Researcher: The target is a bacterial mRNA interferase: MTKHSIIIPKRGEIWWINFDPSIGGEIKKTRPAVIVSNNVANKALNRIQVIPLTSVVKNVYPAECLIIIQNKHSKAMADQLTTISKLRLSTRIGTVTAHEMDEIGRIIRLQLGM

The starting nanobody, numbered sequentially like the target, is: EVQLVESGGGLVQAGESLRLSCAASGSTVIYEQMGWYRQPPGKQREGVAAIDNEFSIIYAESVKGRFAISKANAKNTVYLQMNSLRPEDTAVYYCKVETKEDDYWGQGTQVTVSS

A model of the two together, with the target as the first chain:
């Protein structure tokens, strides 16, 4: 058992996440992402759901929204909603606002046809 | 192939500063992201700071306001200015360069901050 295994990420936190290896149109590399899974699951399971972020904000499609990370715009991409192992978590970067989390919830429901 | 040469590590007292540098050389590929990771004793390697080709900068929350990443456009060199160093910043610091095809890592430079 190692000390770093005690990470319990919370919904709304922004983390640096290593998405590699990946295939096809899946997100790649190490990118920031927002934790979107609920906190009961985040505590209990070895895996979480996340929405990746990109600094490429030129076009914002309906299932995308803007948030601010460290005073710069980023785009949340609900089409890249994915389940990852907690082992892919690297470093905490910050937390979205309540309004931003509501917007992320909206684009997730849209992407999933809800 | 991309080759990375890191420098600037060392032993310092808490509250002091260090500046790390990482020179990337090799092919003429476009670098998508350059940055720094660190591995504290007995812990997993963790991200510290990164700068992408749109000059978007992201810091680990634990170093924001103390560390500053910058890039020398003409030299393919990334710097990490580390101010107000603390004992918990003690780690091997690694430079990382991401290209479209692959990731490249430096060999690491030791930073030790004594109390």
């Amino acid at each position: 058992m190692t000390k770093h295994s005690i990470i319990i990420p919370k919904r709304g936190e922004i983390w640096w996440i290593n998405f590699d290896p990946s295939i096809g149109g899946e997100i790649k590399k190490t990118r920031p992402a927002v934790i979107v899974s609920n906190n009961v699951a985040n505590k209990a399971l070895n895996r979480i759901q996340v929405i990746p972020l990109t600094s490429v904000v030129k076009n914002v499609y309906p299932a995308e929204c803007l948030i601010i990370i460290q005073n710069k715009h980023s785009k949340a991409m609900a089409d890249q909603l994915t389940t990852i192992s907690k082992l892919r978590l690297s470093t905490r970067i910050g937390t979205v606002t309540a309004h931003e989390m509501d917007e992320i919830g909206r684009i997730i429901r849209l992407q999933l046809g809800m | 192939e991309v080759q990375l040469v890191e420098s600037g590590g060392g032993l310092v007292q808490a509250g002091e500063s260090l500046r790390l540098s990482c020179a990337a050389s090799g092919s003429t590929v476009i670098y998508e992201q350059m940055g720094w990771y660190r591995q504290p004793p007995g812990k997993q390697r963790e991200g510290v700071a990164a700068i992408d080709n749109e000059f978007s900068i992201i810091y680990a929350e634990s170093v924001k306001g103390r560390f500053a990443i910058s890039k020398a456009n003409a030299k393919n060199t990334v710097y990490l200015q580390m101010n107000s160093l603390r004992p918990e910043d003690t780690a091997v610091y690694y430079c990382k360069v991401e290209t479209k095809e692959d990731d490249y890592w430096g060999q690491g430079t030791q930073v030790t901050v004594s109390s």

Modeller: All structures and binding effects here are computed, not measured, and could be mistaken.

Researcher: The first trial is Thr99→Asp, in the binder's CDR3. What is the predicted effect on binding?

Modeller: Decline. The backbone of Thr99 hydrogen-bonds to the target's Lys29. Aspartate might seem a natural partner for lysine, but the variant has no reliable pose, and a backbone bond need not benefit from a charged side chain. The starting design remains the current lead.

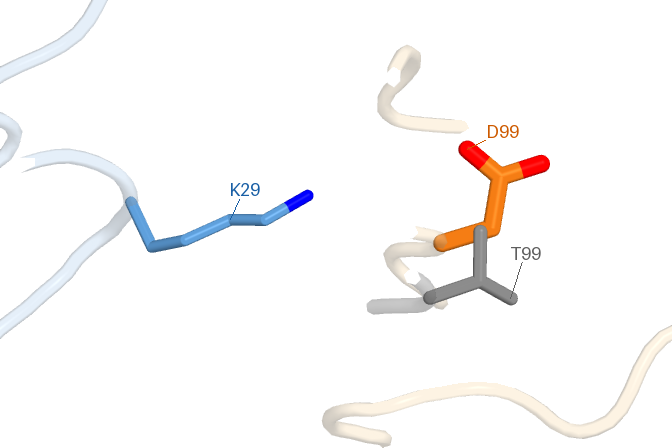
Thr99→Asp beside the target's Lys29, with the old side chain gray, the new one orange and target residues blue. Here and below, any dashes link polar atoms that lie close in one sampled model; the text goes by what most predictions agree on, which may be fewer bonds.

Researcher: Is Glu101→Thr, also in CDR3, predicted to be deleterious to binding?

Modeller: Yes, deleterious. Glu101 only grazes the target's Lys29, and with threonine the complex cannot be placed with confidence. So faint a contact does not explain the loss.

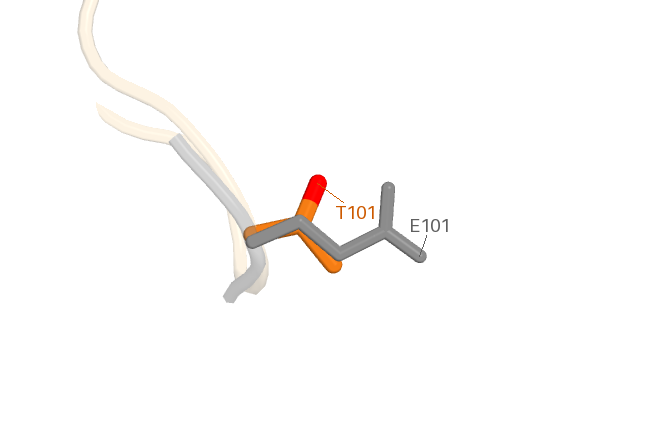
Glu101→Thr, with no target residue close enough to draw.

Researcher: Would you classify Ile57→Tyr/Tyr59→Lys, in CDR2, as affinity-enhancing, affinity-reducing or neutral?

Modeller: Strongly affinity-reducing, by prediction. Ile57 brushes the target's Gln70, and the backbone of Tyr59 hydrogen-bonds to that same residue. The variant adds a ring at one site, trades a ring for a flexible charge at the other, and yields no dependable pose. Either mutation could be responsible.

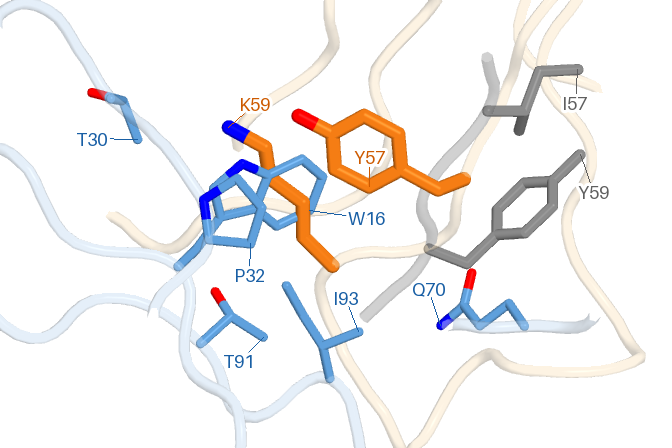
Ile57→Tyr/Tyr59→Lys laid onto the earlier pose, with the target's Trp16, Thr30, Pro32, Gln70, Thr91 and Ile93.

Researcher: If Lys100→Arg/Asp102→Ser were built, would it bind better than the current lead?

Modeller: Probably not; it is predicted to fall far short. Both CDR3 residues make only glancing contact with the target's Lys29, and the variant's placement is uncertain. Removing an acid near that lysine may matter, but the two effects cannot be separated.

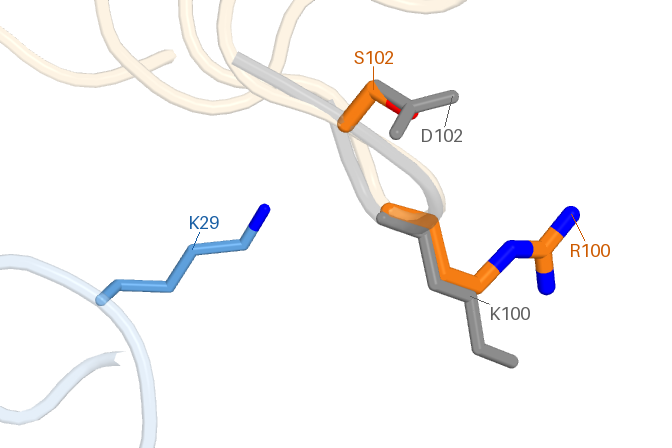
Lys100→Arg/Asp102→Ser laid onto the earlier pose, with the target's Lys29.

Researcher: Does Ile57→Lys/Thr99→Tyr undermine what the current lead does well?

Modeller: Yes, the predictions say it does. Ile57 lightly meets the target's Gln70, while Thr99 makes its backbone bond to Lys29. With a long charged chain in CDR2 and a bulky ring in CDR3, no trustworthy pose emerges to show which is at fault.

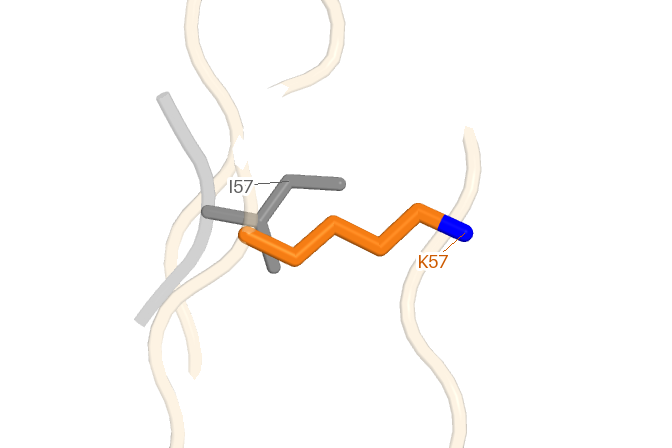
Ile57→Lys, with no target residue close enough to draw.

Researcher: How would you sum up the predicted binding effect of Ile58→Val/Asp103→Glu?

Modeller: A steep decline. Ile58, in CDR2, rests against the target's Trp16, Pro32 and Ile93, a hydrophobic patch that the shorter valine may fill less well. Asp103, in CDR3, lies near the target's Asp20, and glutamate keeps that like charge. The variant lacks a credible pose, so both remain suspects.

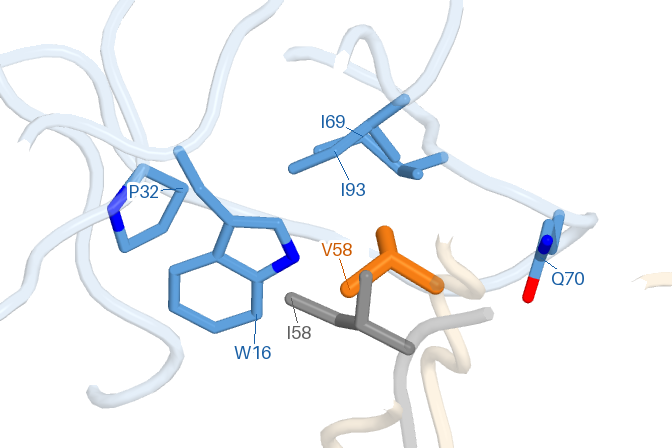
Ile58→Val with the target's Trp16, Pro32, Ile69, Gln70 and Ile93.

Researcher: Is Thr99→Ser/Lys100→Thr expected to harm binding?

Modeller: Yes, it is. These CDR3 residues meet the target's Lys29, Thr99 through its backbone bond and Lys100 only marginally. With both shortened, the binding arrangement is unresolved. Every variant so far that replaces Thr99 does worse, though only aspartate is tested alone.

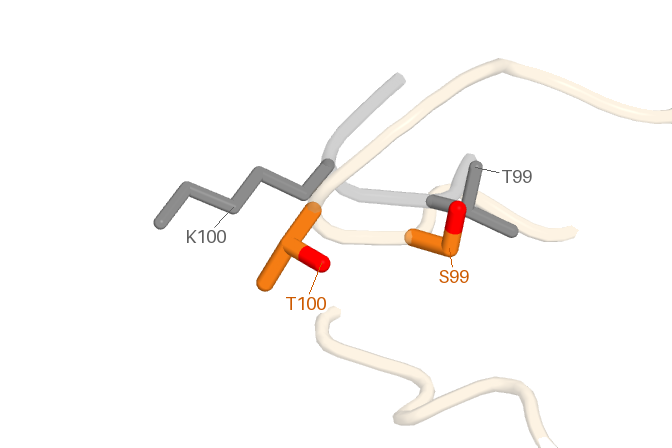
Thr99→Ser/Lys100→Thr, with no target residue close enough to draw.

Researcher: Is Ala50→Ile/Tyr59→Leu predicted to enhance affinity, reduce it or leave it alone?

Modeller: To reduce it greatly. Ala50, in CDR2, sits against the target's Trp16, where isoleucine may be too bulky. The other mutation removes the ring from the residue whose backbone bonds to the target's Gln70. Without a reliable pose, neither explanation is established.

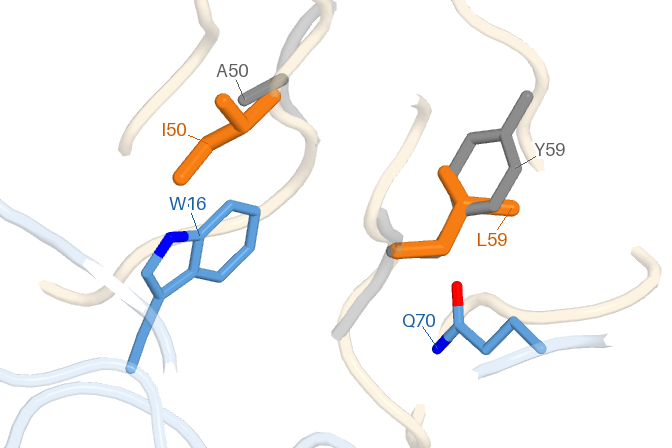
Ala50→Ile/Tyr59→Leu laid onto the earlier pose, with the target's Trp16 and Gln70.

Researcher: Assuming Ile58→Leu were built, would it beat the current lead?

Modeller: Most likely yes, and by a wide predicted margin. Leucine keeps isoleucine's contacts with the target's Trp16, Pro32 and Ile93, and also reaches Ile69 and Gln70. The two side chains are equal in size, but leucine branches farther from the backbone, which probably suits the shape of this hydrophobic patch. This variant becomes the current lead.

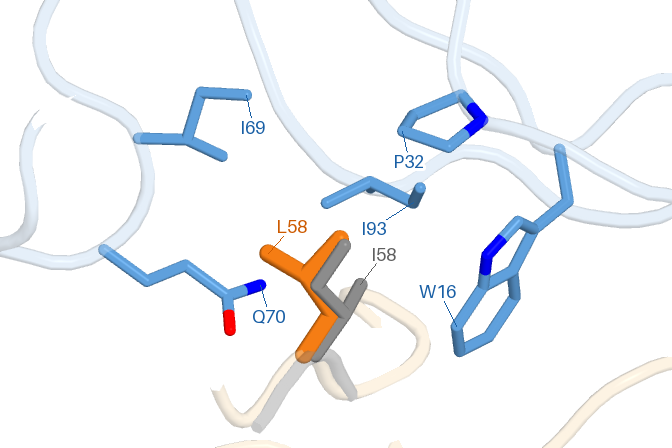
Ile58→Leu with the target's Trp16, Pro32, Ile69, Gln70 and Ile93.

Researcher: Does Ile57→Ala undercut the current lead's modelled binding?

Modeller: No, it keeps pace. Ile57 skims the target's Gln70 and Lys72, whereas Ala57 makes a backbone hydrogen bond to Lys72. Meanwhile the binder's Ala50 loses the target's Trp16, and Leu58 slips off Pro32 and Ile93. Gain and losses seem to cancel, and the mutation is not kept.

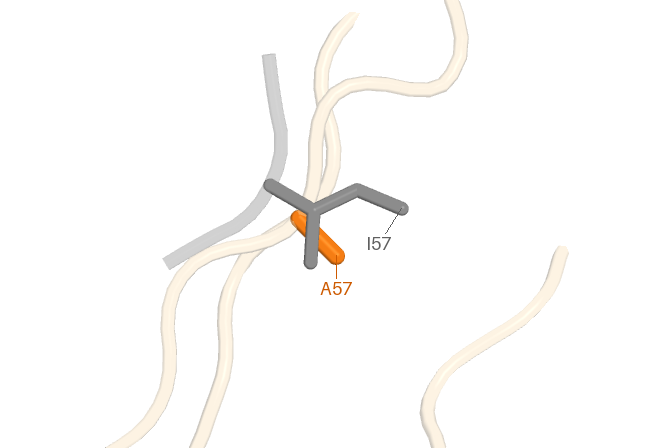
Ile57→Ala, with no target residue close enough to draw.

Researcher: Briefly, what is the predicted consequence of Gln33→Arg, in CDR1?

Modeller: A large decline. Gln33 sits at the fringe of the target's Thr30 and Arg31. The variant has no convincing pose, but a longer, positive side chain beside the target's arginine could bring both crowding and repulsion.

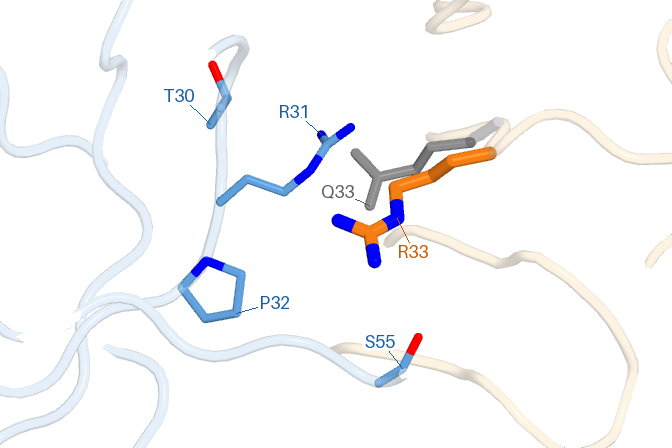
Gln33→Arg laid onto the earlier pose, with the target's Thr30, Arg31, Pro32 and Ser55.

Researcher: Is Asp52→Glu, in CDR2, deleterious in the predictions?

Modeller: Yes, severely. Asp52 hydrogen-bonds to the target's Ser55, while glutamate makes only a passing contact there. The charge is unchanged, so the extra methylene probably carries the carboxylate out of bonding position.

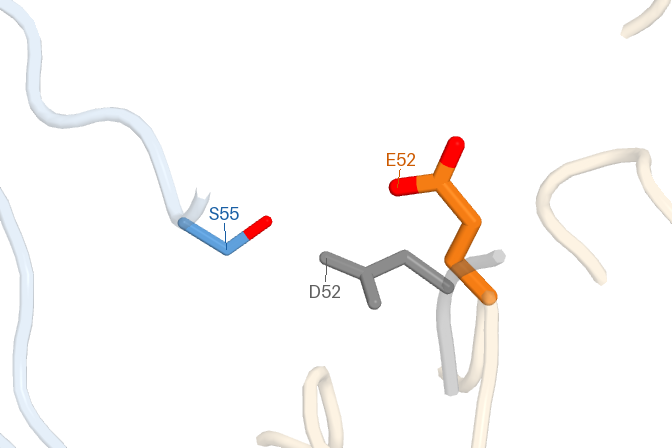
Asp52→Glu with the target's Ser55.

Researcher: How would you classify Glu101→His for predicted affinity?

Modeller: Neutral. The faint contact with the target's Lys29 disappears, and histidine finds no steady partner. Elsewhere, the binder's Asp52 loses its bond to the target's Ser55 and Leu58 loses Ile93, but Glu54 gains a backbone hydrogen bond with Ser55, and Phe55 settles against the target's Thr54 and Ser55. These shifts may offset one another. Position 101 evidently need not be acidic, though the contacts do not explain why threonine fares worse. The current lead stays.

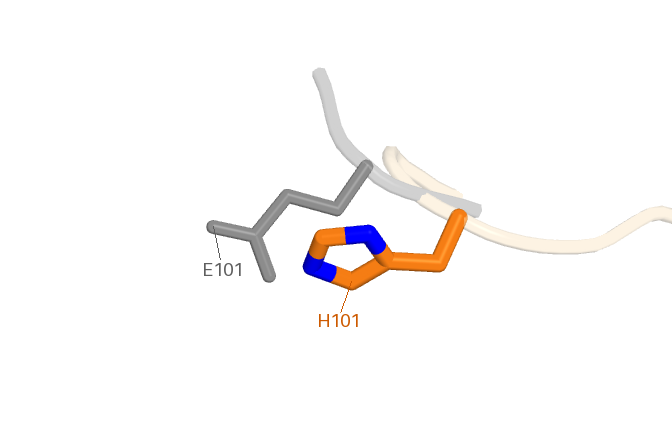
Glu101→His, with no target residue close enough to draw.

Researcher: Would Ser56→Trp, in CDR2, outdo the current lead if it were made?

Modeller: Probably not; they are predicted to be about even. Serine hardly reaches the target's Ser55 and Lys72, while tryptophan spreads across Pro32, Thr54, Ser55, Ile69, Lys72 and Ser74. There is room for a ring, but more contact brings no computed advantage, perhaps because fitting it has a cost. It is not carried forward.

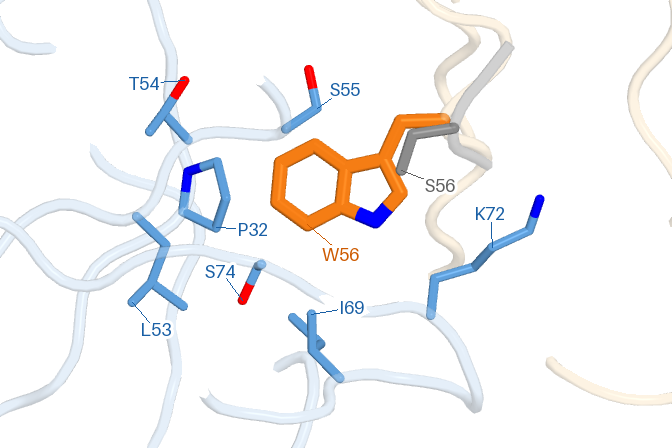
Ser56→Trp with the target's Pro32, Leu53, Thr54, Ser55, Ile69, Lys72 and Ser74.

Researcher: Does Ile57→Val/Glu98→Lys undermine the current lead?

Modeller: Yes, heavily, according to the prediction. Ile57 has only its light contacts with the target's Gln70 and Lys72, but Glu98, in CDR3, lies against the target's Lys29 and forms a salt bridge with Arg31. Reversing the charge beside two basic residues is a plausible cause, although it is not isolated and the variant's pose is uncertain.

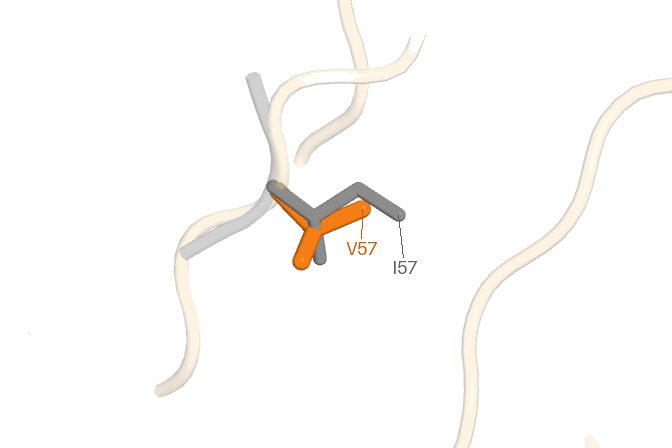
Ile57→Val laid onto the earlier pose, with no target residue close enough to draw.

Researcher: In short, what is Tyr59→Arg predicted to do to binding?

Modeller: Weaken it sharply. Tyr59 bonds to the target's Gln70 through its backbone, which arginine could also do in principle, yet no dependable pose results. Variants with lysine or leucine here also do much worse, albeit alongside other mutations. The ring may help hold this stretch of backbone in place.

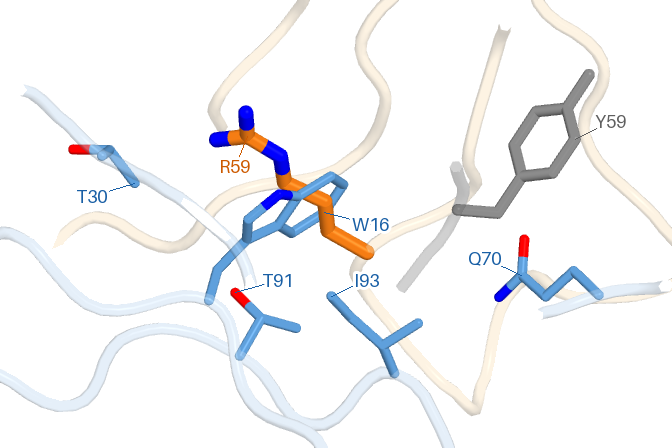
Tyr59→Arg laid onto the earlier pose, with the target's Trp16, Thr30, Gln70, Thr91 and Ile93.

Researcher: Is Ile57→Leu/Leu58→Ser expected to be deleterious?

Modeller: Yes, very. Ile57 is peripheral to the target's Gln70 and Lys72, while Leu58 covers Trp16, Pro32, Ile69, Gln70 and Ile93. A small polar serine would probably leave that patch unfilled. That fits the other results at position 58, but the variant cannot be confidently placed, and Leu57 may contribute.

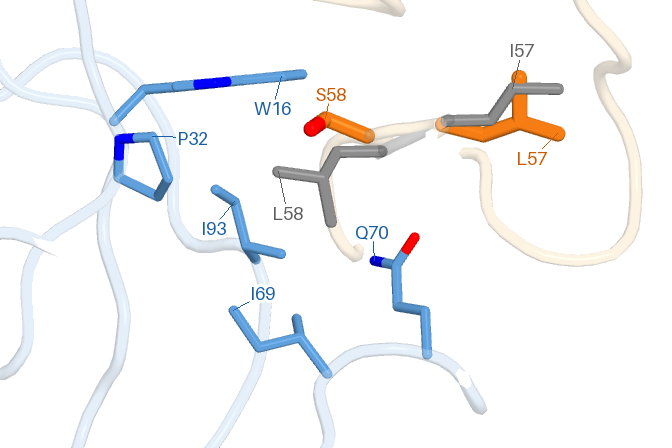
Ile57→Leu/Leu58→Ser laid onto the earlier pose, with the target's Trp16, Pro32, Ile69, Gln70 and Ile93.

Researcher: Does Ser56→Lys count as affinity-enhancing, affinity-reducing or neutral?

Modeller: Strongly affinity-reducing in the model. Where serine grazes the target's Ser55 and Lys72, lysine presses against Ser55, and the binder's Asp52 loses its hydrogen bond to that residue. Since tryptophan is tolerated, size alone is an unlikely cause. Positive charge near the target's Lys72, and a lost bond with nothing to replace it, are more plausible.

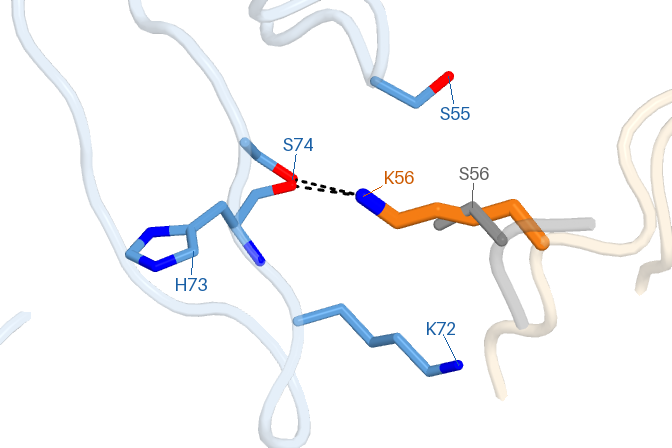
Ser56→Lys with the target's Ser55, Lys72, His73 and Ser74.

Researcher: Supposing Ser56→Gly/Ile57→Ala were built, would it beat the current lead?

Modeller: Most likely, yes; it is predicted to bind better. Gly56 gives up serine's faint contacts, and Ala57, like isoleucine, only skims the target's Gln70 and Lys72. The gains lie next door: the binder's Glu54 makes a backbone hydrogen bond with the target's Ser55, and Phe55 nestles against Pro32 and Leu53. In exchange, the binder's Asp52 loses its Ser55 bond, and Leu58 releases Pro32 and Ile93.

Smaller side chains and glycine's flexibility may let CDR2 reseat itself. Ala57 alone is neutral and Gly56 is not tested alone, so the credit goes to the pair. Both are carried forward.

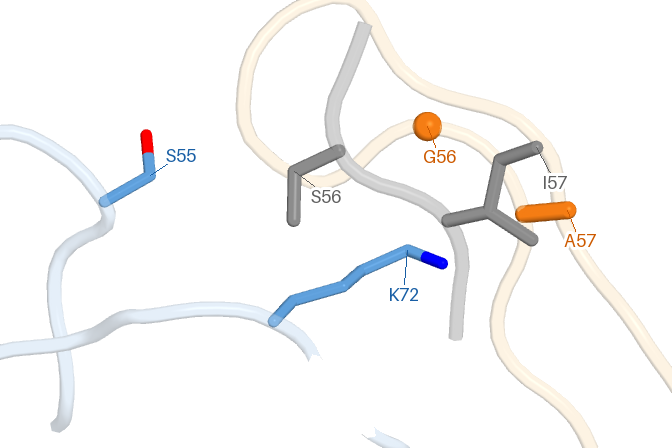
Ser56→Gly/Ile57→Ala with the target's Ser55 and Lys72.

Researcher: Which design is best overall?

Modeller: The one carrying Ser56→Gly/Ile57→Ala/Ile58→Leu, which has a confidently modelled interface and is predicted to bind far better than the start: EVQLVESGGGLVQAGESLRLSCAASGSTVIYEQMGWYRQPPGKQREGVAAIDNEFGALYAESVKGRFAISKANAKNTVYLQMNSLRPEDTAVYYCKVETKEDDYWGQGTQVTVSS

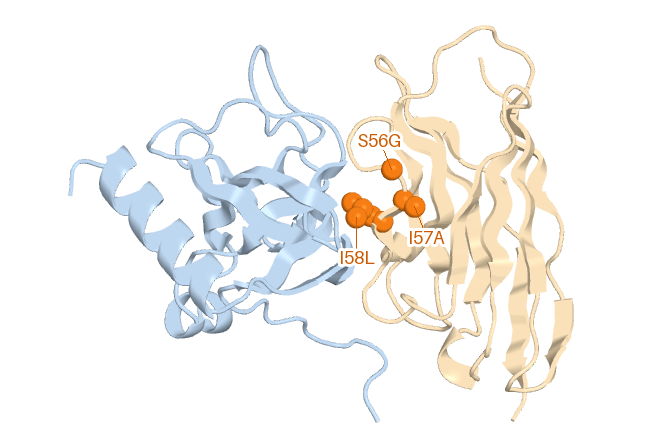
The final complex, with the target pale blue, the binder pale orange and side chains differing from the start as orange spheres.

Researcher: What does this target want from a binder?

Modeller: The predictions favor well-shaped hydrophobic side chains in CDR2. Leu58 meets the target's Trp16, Ile69, Gln70 and Lys72, the small Ala50 sits against Trp16, and the aromatic Phe55 covers Pro32, Leu53, Ile69 and their neighbors. Glycine and alanine together suit positions 56 and 57, and tyrosine suits 59, whose backbone bonds to the target's Gln70.

Polar contacts surround that core. The binder's Glu54 hydrogen-bonds to the target's Thr54 and Ser55, Glu98 bonds to Thr30, and Glu32 forms a salt bridge with Lys29. In the framework, Gly47 makes backbone bonds to the target's Ser90 and Thr91, and Glu61 pairs with Arg92 through both backbone and charge.

The predictions disfavor positive side chains at binder positions 33, 56 and 59, lengthening Asp52, aspartate at 99 and threonine at 101. Paired mutations also suggest avoiding lysine at 98, bulk at 50 and a smaller residue at 58. Above all, they favor fit over sheer amount of contact.